The target is a phage tail assembly protein from Gammaproteobacteria, or possibly one domain of it.

Target sequence: MSSIEVELQHPISIDGAQVKILRLRRPKVRDMLGVEQGARSDAEKEIQLFANLCEVTPEQLLDLDMADYAKLQKAYQDFLS

Starting minibinder, 72 residues: NEFLQQAKQGFSFVIKQLLKAIANNNPSADIRRRAQRALRRFREYERHREERTEEELEEIAEEIQEVYEEAQ

Folding the sequences together gives this model.
């Protein structure tokens, strides 16, 4: 399974369109290493990683309800385990 | 040990993300506890990196490796 759809309880707006589902791609080593560099905190690195995996911007993910962000975290952690 | 090499290269985010996933999701309570302990040890090592020895890092990396292998 190369990606999973995460249904949002609280849709967000991306480029003028309402988004009810984010598609999270299974991370590869390149994705993990791509966010490792720099002085960012671990939280900022995770947000950037999720933005890359969902093909959105970090700023767009900042609009998520925390419950929906937790759904992304769970899906991501399932891919790693 | 891949984790020893990753830690020496400063890939701490990758290591911590893997340990958190095991600690939160592994079906074995024993493995979850061991992953959480390894995560705590690695974070403590990071906070005092300037005072830590290569031997201490090797010990932590071995614990991480064992937890990872048993989680598979």
């Amino acid at each position: 399974m190369s990606s999973i759809e995460v249904e949002l309880q609280h849709p967000i707006s991306i480029d003028g369109a309402q988004v009810k589902i984010l598609r999270l791609r299974r991370p590869k080593v390149r994705d993990m290493l791509g966010v490792e560099q720099g002085a960012r905190s671990d939280a900022e690195k995770e947000i950037q990683l999720f933005a890359n995996l969902c093909e959105v911007t970090p700023e767009q993910l900042l609009d998520l309800d925390m419950a929906d962000y937790a759904k992304l975290q769970k899906a991501y952690q399932d891919f790693l385990s | 040990n891949e984790f020893l090499q990753q830690a020496k290269q400063g890939f701490s985010f990758v290591i911590k993300q893997l340990l958190k996933a095991i600690a939160n999701n592994n079906p074995s309570a024993d493995i979850r506890r061991r992953a959480q302990r390894a995560l705590r040890r690695f974070r403590e090592y990071e906070r005092h990196r300037e005072e830590r020895t290569e031997e201490e890092l090797e010990e932590i990396a071995e614990e991480i490796q064992e937890v990872y292998e048993e989680a598979q």

The site is largely helical, mixing hydrophobic target residues such as Met32, Val35 and Leu80 with polar ones such as Glu36, Asp42, Glu46 and Gln77. All structures and changes in binding here are computed, not measured. Mutations are always in the binder, and each variant is compared with the parent sequence, the best design so far.

## Variant 1: F11V

The predicted effect of F11V on binding is negative. It trades an aromatic ring in a loop for a small branched side chain, but neither version docks reliably, so contacts cannot explain the loss.

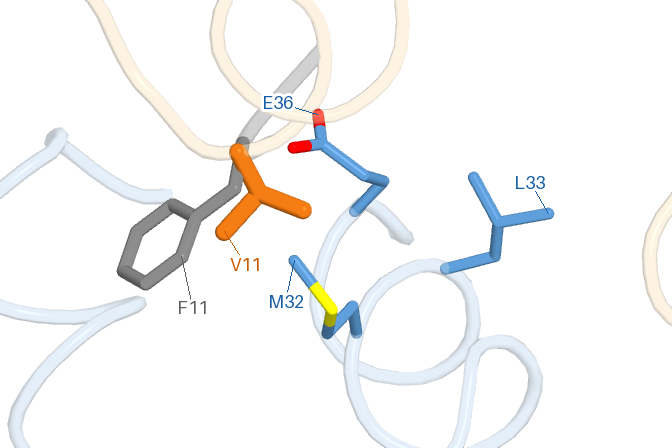
F11V near target Met32, Leu33 and Glu36, with the old side chain overlaid in gray, the new one orange and target residues blue. Each close-up shows one of several predicted models, with close polar atoms joined by dashes; only those that persist from model to model count as bonds in the text.

## Variant 2: Q17W

Computed against the parent sequence, Q17W is negative for binding. A bulky indole replaces an amide on helix 2, and the binder's placement remains uncertain.

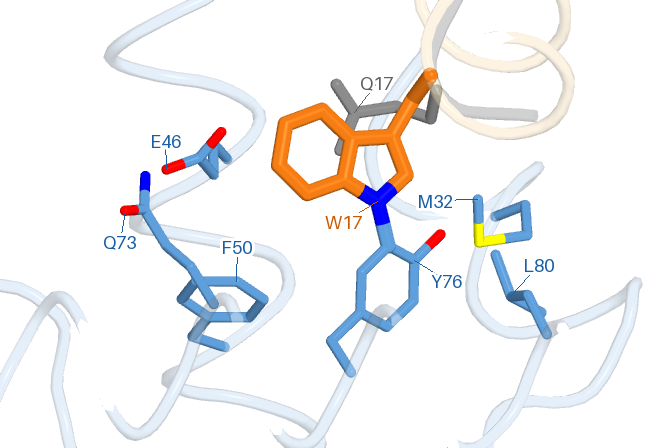
Q17W among target residues including Met32, Glu46 and Tyr76.

## Variant 3: Q17R

Applied to the parent sequence, Q17R is predicted to disfavor binding. A positive charge here also fails to settle the binder, leaving no contacts to interpret. The starting design stays.

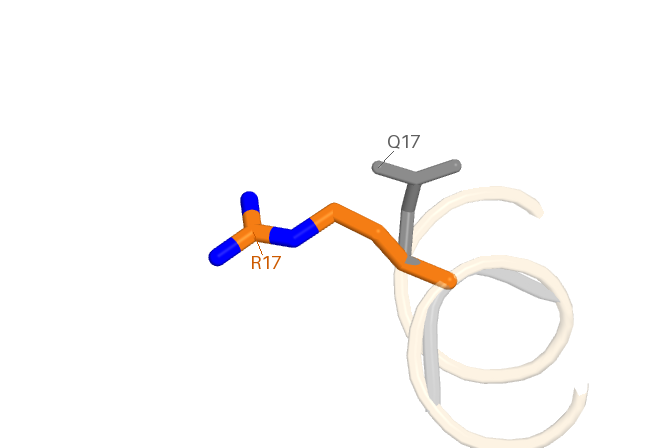
Q17R in overlay, with no target residue close enough to draw.

## Variant 4: Q6L/N25Q

All told, the Q6L/N25Q variant is predicted to bind more strongly, and it becomes the parent sequence. The binder now docks in a defined way through helix 2. There Gln25 hydrogen-bonds to target Lys74 and Gln77 and rests against the latter, while Leu6 on helix 1 makes no consistent contact. Glutamine's extra methylene plausibly gives the amide the reach it needs, though neither mutation is tested alone.

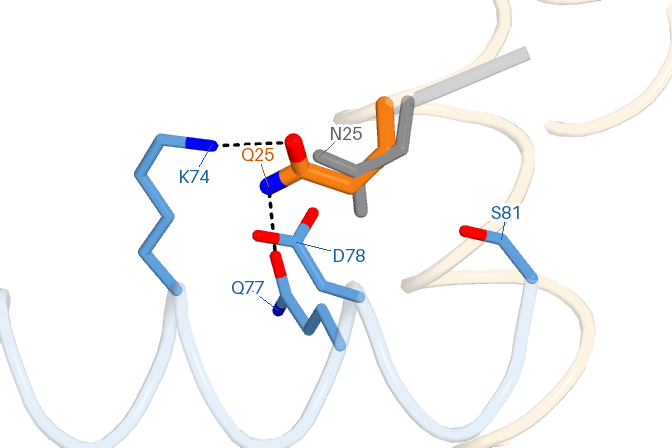
N25Q beside target Lys74, Gln77, Asp78 and Ser81.

## Variant 5: V14H/K16S/Q25D

Put simply, V14H/K16S/Q25D makes the modelled binder stick far less tightly. In the parent sequence, Val14 lies against target Met32 and Glu36, Lys16 forms a salt bridge with target Asp42, and Gln25 supplies hydrogen bonds. The variant makes the first polar, removes the second's charge and turns the third into a shorter acid. Any of these could explain why the docking becomes uncertain.

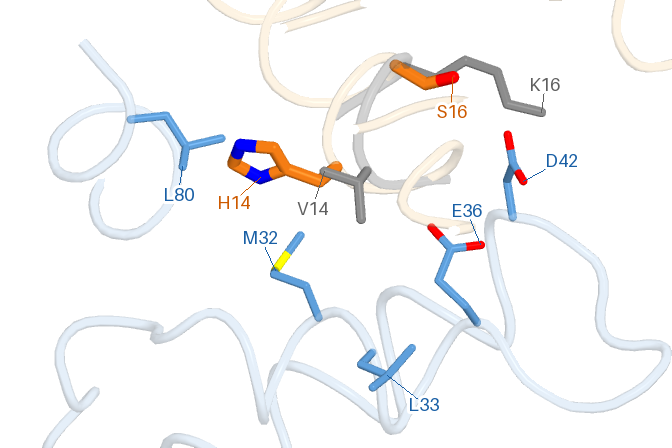
V14H and K16S with target residues including Met32, Glu36 and Asp42.

## Variant 6: S12A/L18K/K20R

The predicted effect of S12A/L18K/K20R is strongly negative. Beforehand, the Ser12 backbone hydrogen-bonds to target Glu36, Leu18 meets target Leu80, and Lys20 pairs with target Glu46; afterwards the binder has no dependable placement. Alanine keeps the backbone and arginine the charge, so lysine beside a hydrophobic residue is my main suspect, although it is not isolated.

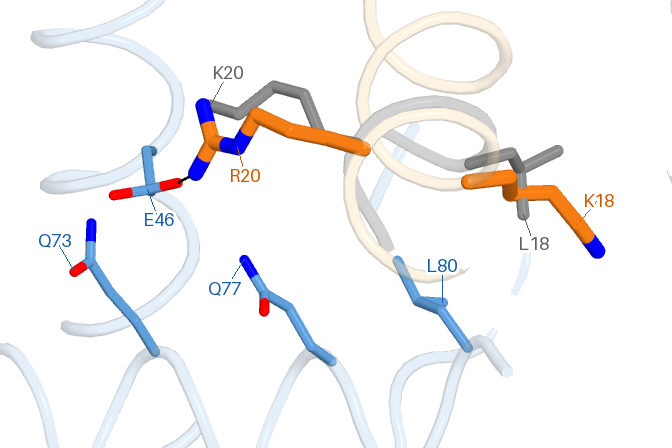
L18K and K20R with target Glu46, Gln73, Gln77 and Leu80.

## Variant 7: V14M

Computed against the parent sequence, V14M is positive for binding and is carried forward. This helix 2 position keeps its contact with target Met32 and its backbone hydrogen bond to Glu36, while its other packing partner changes from Glu36 to Leu33. The longer, flexible methionine probably benefits from reaching a more hydrophobic neighbour.

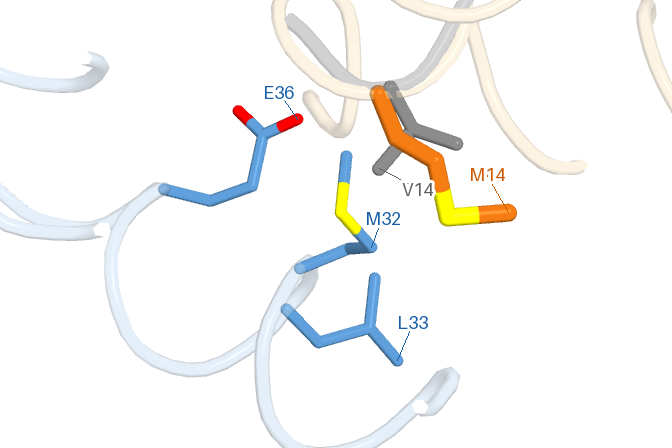
V14M beside target Met32, Leu33 and Glu36.

## Variant 8: F11S/F13Y/M14Y

Applied to the parent sequence, F11S/F13Y/M14Y strongly disfavors predicted binding. Three hydrophobic residues change together: Phe11, against target Leu33 and Glu36; Phe13, among target Val35, Asp42, Lys45 and Glu46; and Met14, against target Met32 and Leu33. No clear binding mode survives. The tyrosines may be too bulky or polar, but the blame cannot be divided here.

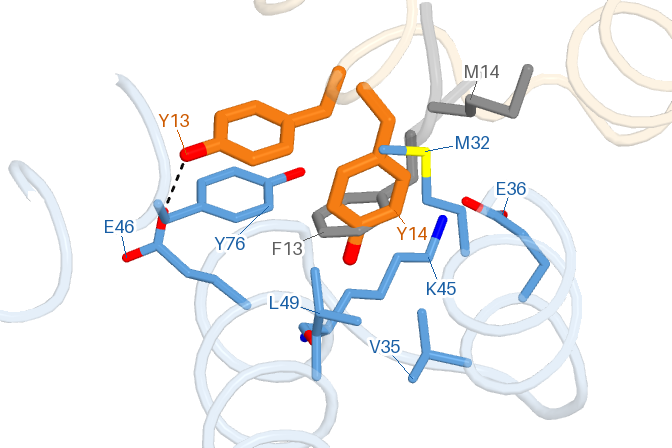
F13Y and M14Y with target residues including Met32, Val35, Lys45 and Glu46.

## Variant 9: G10Y/M14V/Q17M

All told, the G10Y/M14V/Q17M variant is expected to bind far more weakly. Its docking is unresolved. Loop residue Gly10, which only grazed target Glu36, gains a large ring, and position 14 reverts to the less favored valine. Gln17 had lain against target Met32 and Tyr76 while hydrogen-bonding to Glu46 and Tyr76, bonds that methionine cannot replace. Valine allowed docking earlier, so the other mutations probably contribute.

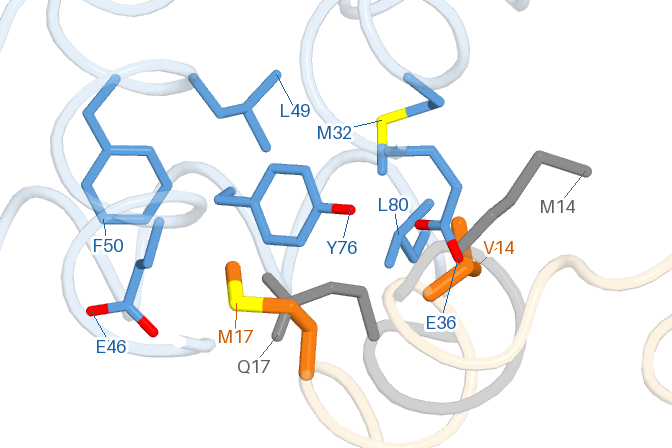
M14V and Q17M with target residues including Met32, Glu36, Glu46 and Tyr76.

## Variant 10: K20Y

Put simply, K20Y is predicted to make the binder stick much less tightly. Lys20 on helix 2 gives up its salt bridge with target Glu46, and tyrosine only brushes target Gln77. Losing a positive charge near an acidic surface may matter, as may accommodating a large ring.

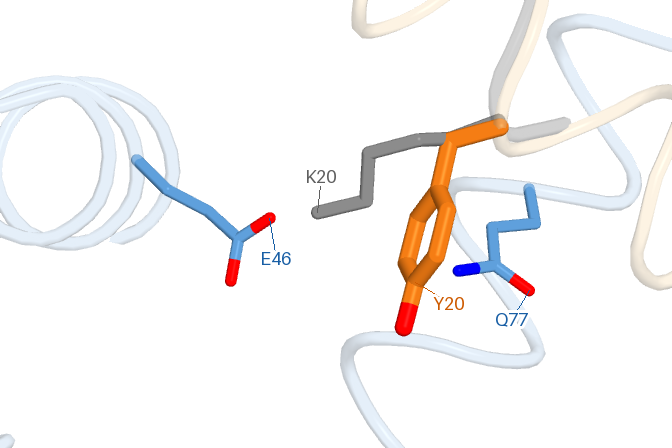
K20Y with target Glu46 and Gln77.

## Variant 11: F11A

The computed effect of F11A on binding is positive, and it joins the parent sequence. The loop's phenylalanine lay against target Leu33 and Glu36, which alanine scarcely reaches, so the contacts do not explain the gain. Nor is smaller always better, since valine here set back the starting design. The salt bridge from Lys20 to target Glu46 also disappears, suggesting that its loss alone does not account for K20Y.

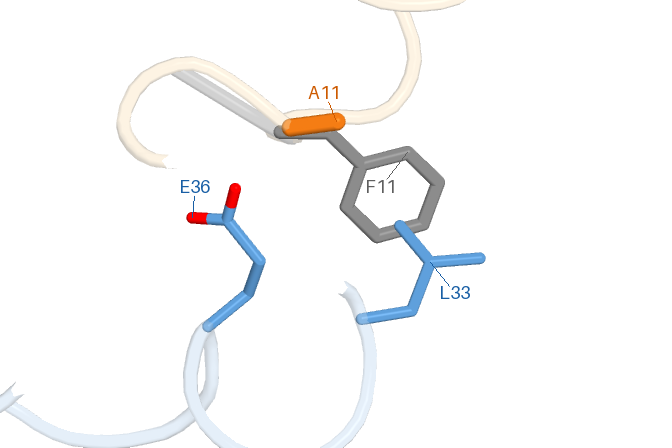
F11A beside target Leu33 and Glu36.

## Variant 12: S12D/L18I/T53S

Computed against the parent sequence, S12D/L18I/T53S is positive for binding, and all three mutations are kept. Asp12 retains serine's backbone hydrogen bond to target Glu36, Ile18 touches target Leu80 more lightly than leucine did, and loop position 53 makes no lasting contact either way. Aspartate may stabilize the start of helix 2, but the contacts show no obvious gain and no single mutation can be credited.

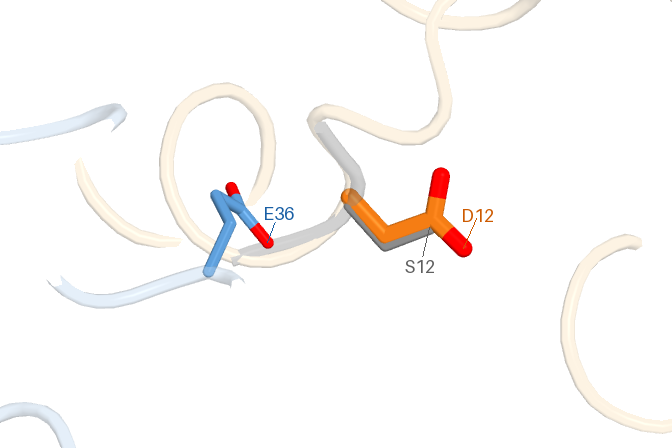
S12D beside target Glu36.

## Variant 13: Q5E

Applied to the parent sequence, Q5E is predicted to be binding-neutral and is not kept. Neither the amide nor the acid at this helix 1 position engages the target consistently, which fits the flat result.

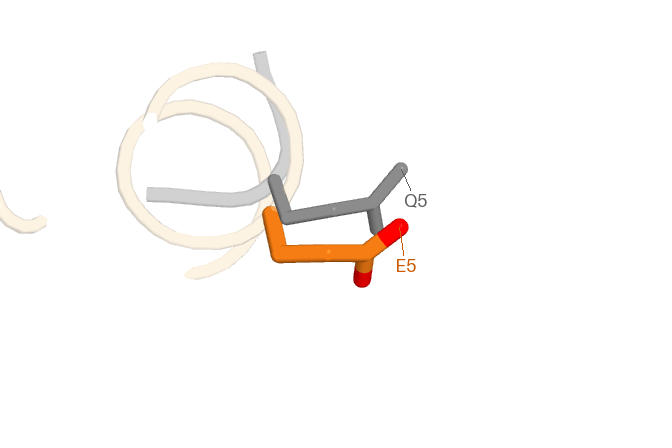
Q5E, with no target residue near enough to show.

## Variant 14: A21L

All told, the A21L variant binds far more weakly in the prediction. Ala21 on helix 2 sits against target Gln77 and Leu80, and with leucine the binder loses its defined position. There is probably room for a methyl group and little more where these helices meet.

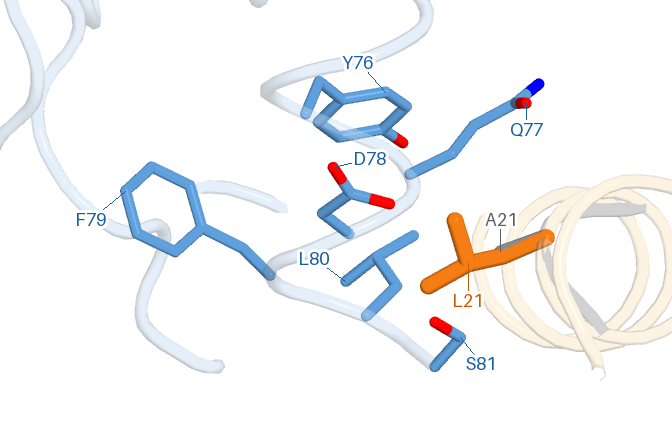
A21L overlaid on the earlier pose, with target residues Tyr76 through Ser81.

## Variant 15: Q17G/Q25L

Put simply, Q17G/Q25L is expected to make the binder stick far less tightly. It removes the amides linking Gln17 to target Glu46 and Tyr76 and Gln25 to target Gln77, and the docking becomes unreliable. Glycine may also weaken helix 2. Lost hydrogen bonds are a likely cause, though the two positions cannot be separated.

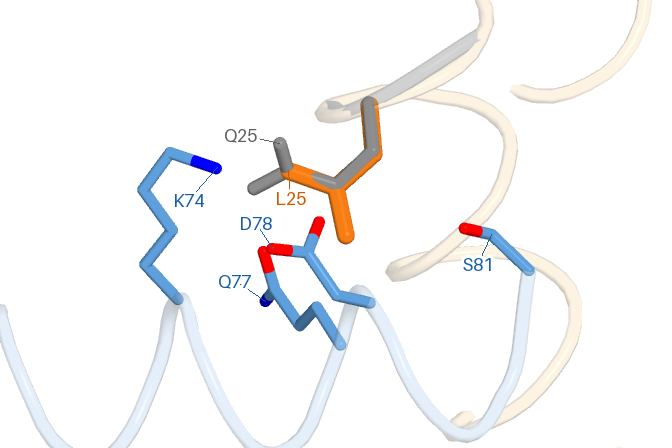
Q25L overlaid on the earlier pose, with target Lys74, Gln77, Asp78 and Ser81.

## Variant 16: F13Y

The predicted effect of F13Y on binding is strongly negative. Phe13 on helix 2 nestles among target Val35, Asp42, Lys45, Glu46 and Leu49. Tyrosine keeps the backbone hydrogen bond to target Glu36 but loses contact with Glu46 and Leu49. Binder Gln17 also loses its hydrogen bond to Glu46, and a new contact between Gln25 and target Ser81 does not compensate. The added hydroxyl seemingly stops the ring from seating properly.

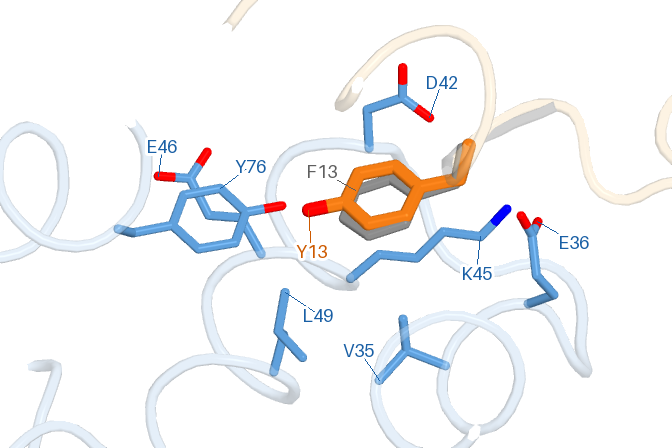
F13Y among target residues including Val35, Asp42, Lys45, Glu46 and Leu49.

## Variant 17: F13M

Computed against the parent sequence, F13M is strongly negative for binding. Without the ring in its pocket, the binder can no longer be placed with confidence. Methionine is hydrophobic but flexible, so together with F13Y this suggests a need for a flat, wholly nonpolar side chain.

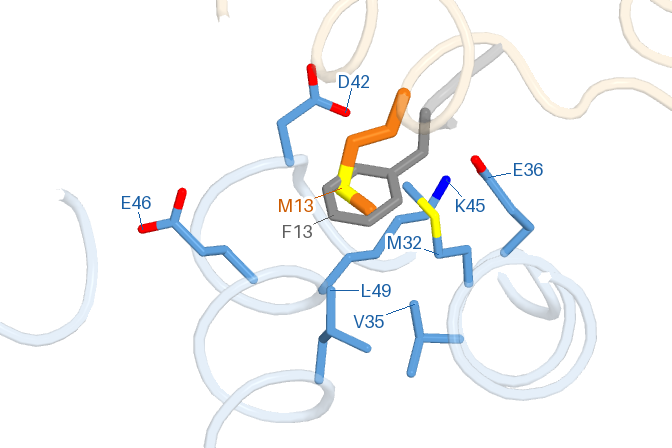
F13M among target residues including Val35, Lys45, Glu46 and Leu49.

## What this target wants

The best design is variant 12, carrying Q6L/F11A/S12D/V14M/L18I/N25Q/T53S. It is predicted to bind far better than the start, through a confidently modelled interface.

Final sequence: NEFLQLAKQGADFMIKQILKAIANQNPSADIRRRAQRALRRFREYERHREERSEEELEEIAEEIQEVYEEAQ

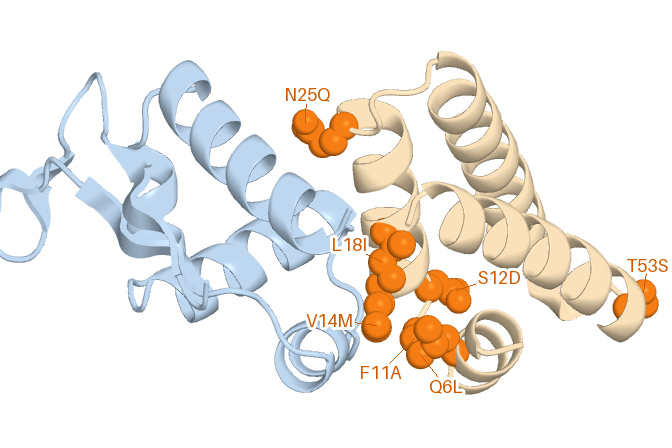
The final complex, with the target pale blue, the binder pale orange and side chains that differ from the start as orange spheres.

The predictions favor an interface carried by helix 2. At its start, the backbone of binder residues 12 to 14 hydrogen-bonds to target Glu36, phenylalanine at 13 fills the pocket by target Val35 and Leu49, and methionine at 14 covers target Met32. In the middle, Lys16 pairs with target Asp42, and Gln17 hydrogen-bonds to target Glu46 and Tyr76. Farther along, a small Ala21 fits against target Gln77 and Leu80, while the amides of Asn24 and Gln25 bond to Gln77. Support for these polar residues comes mostly from contacts and combined mutations.

The predictions also prefer alanine to phenylalanine at 11 and lysine to tyrosine at 20, for less clear reasons. They argue against adding a hydroxyl to Phe13 or removing its ring, putting bulk at 21, and stripping the amides from 17 and 25.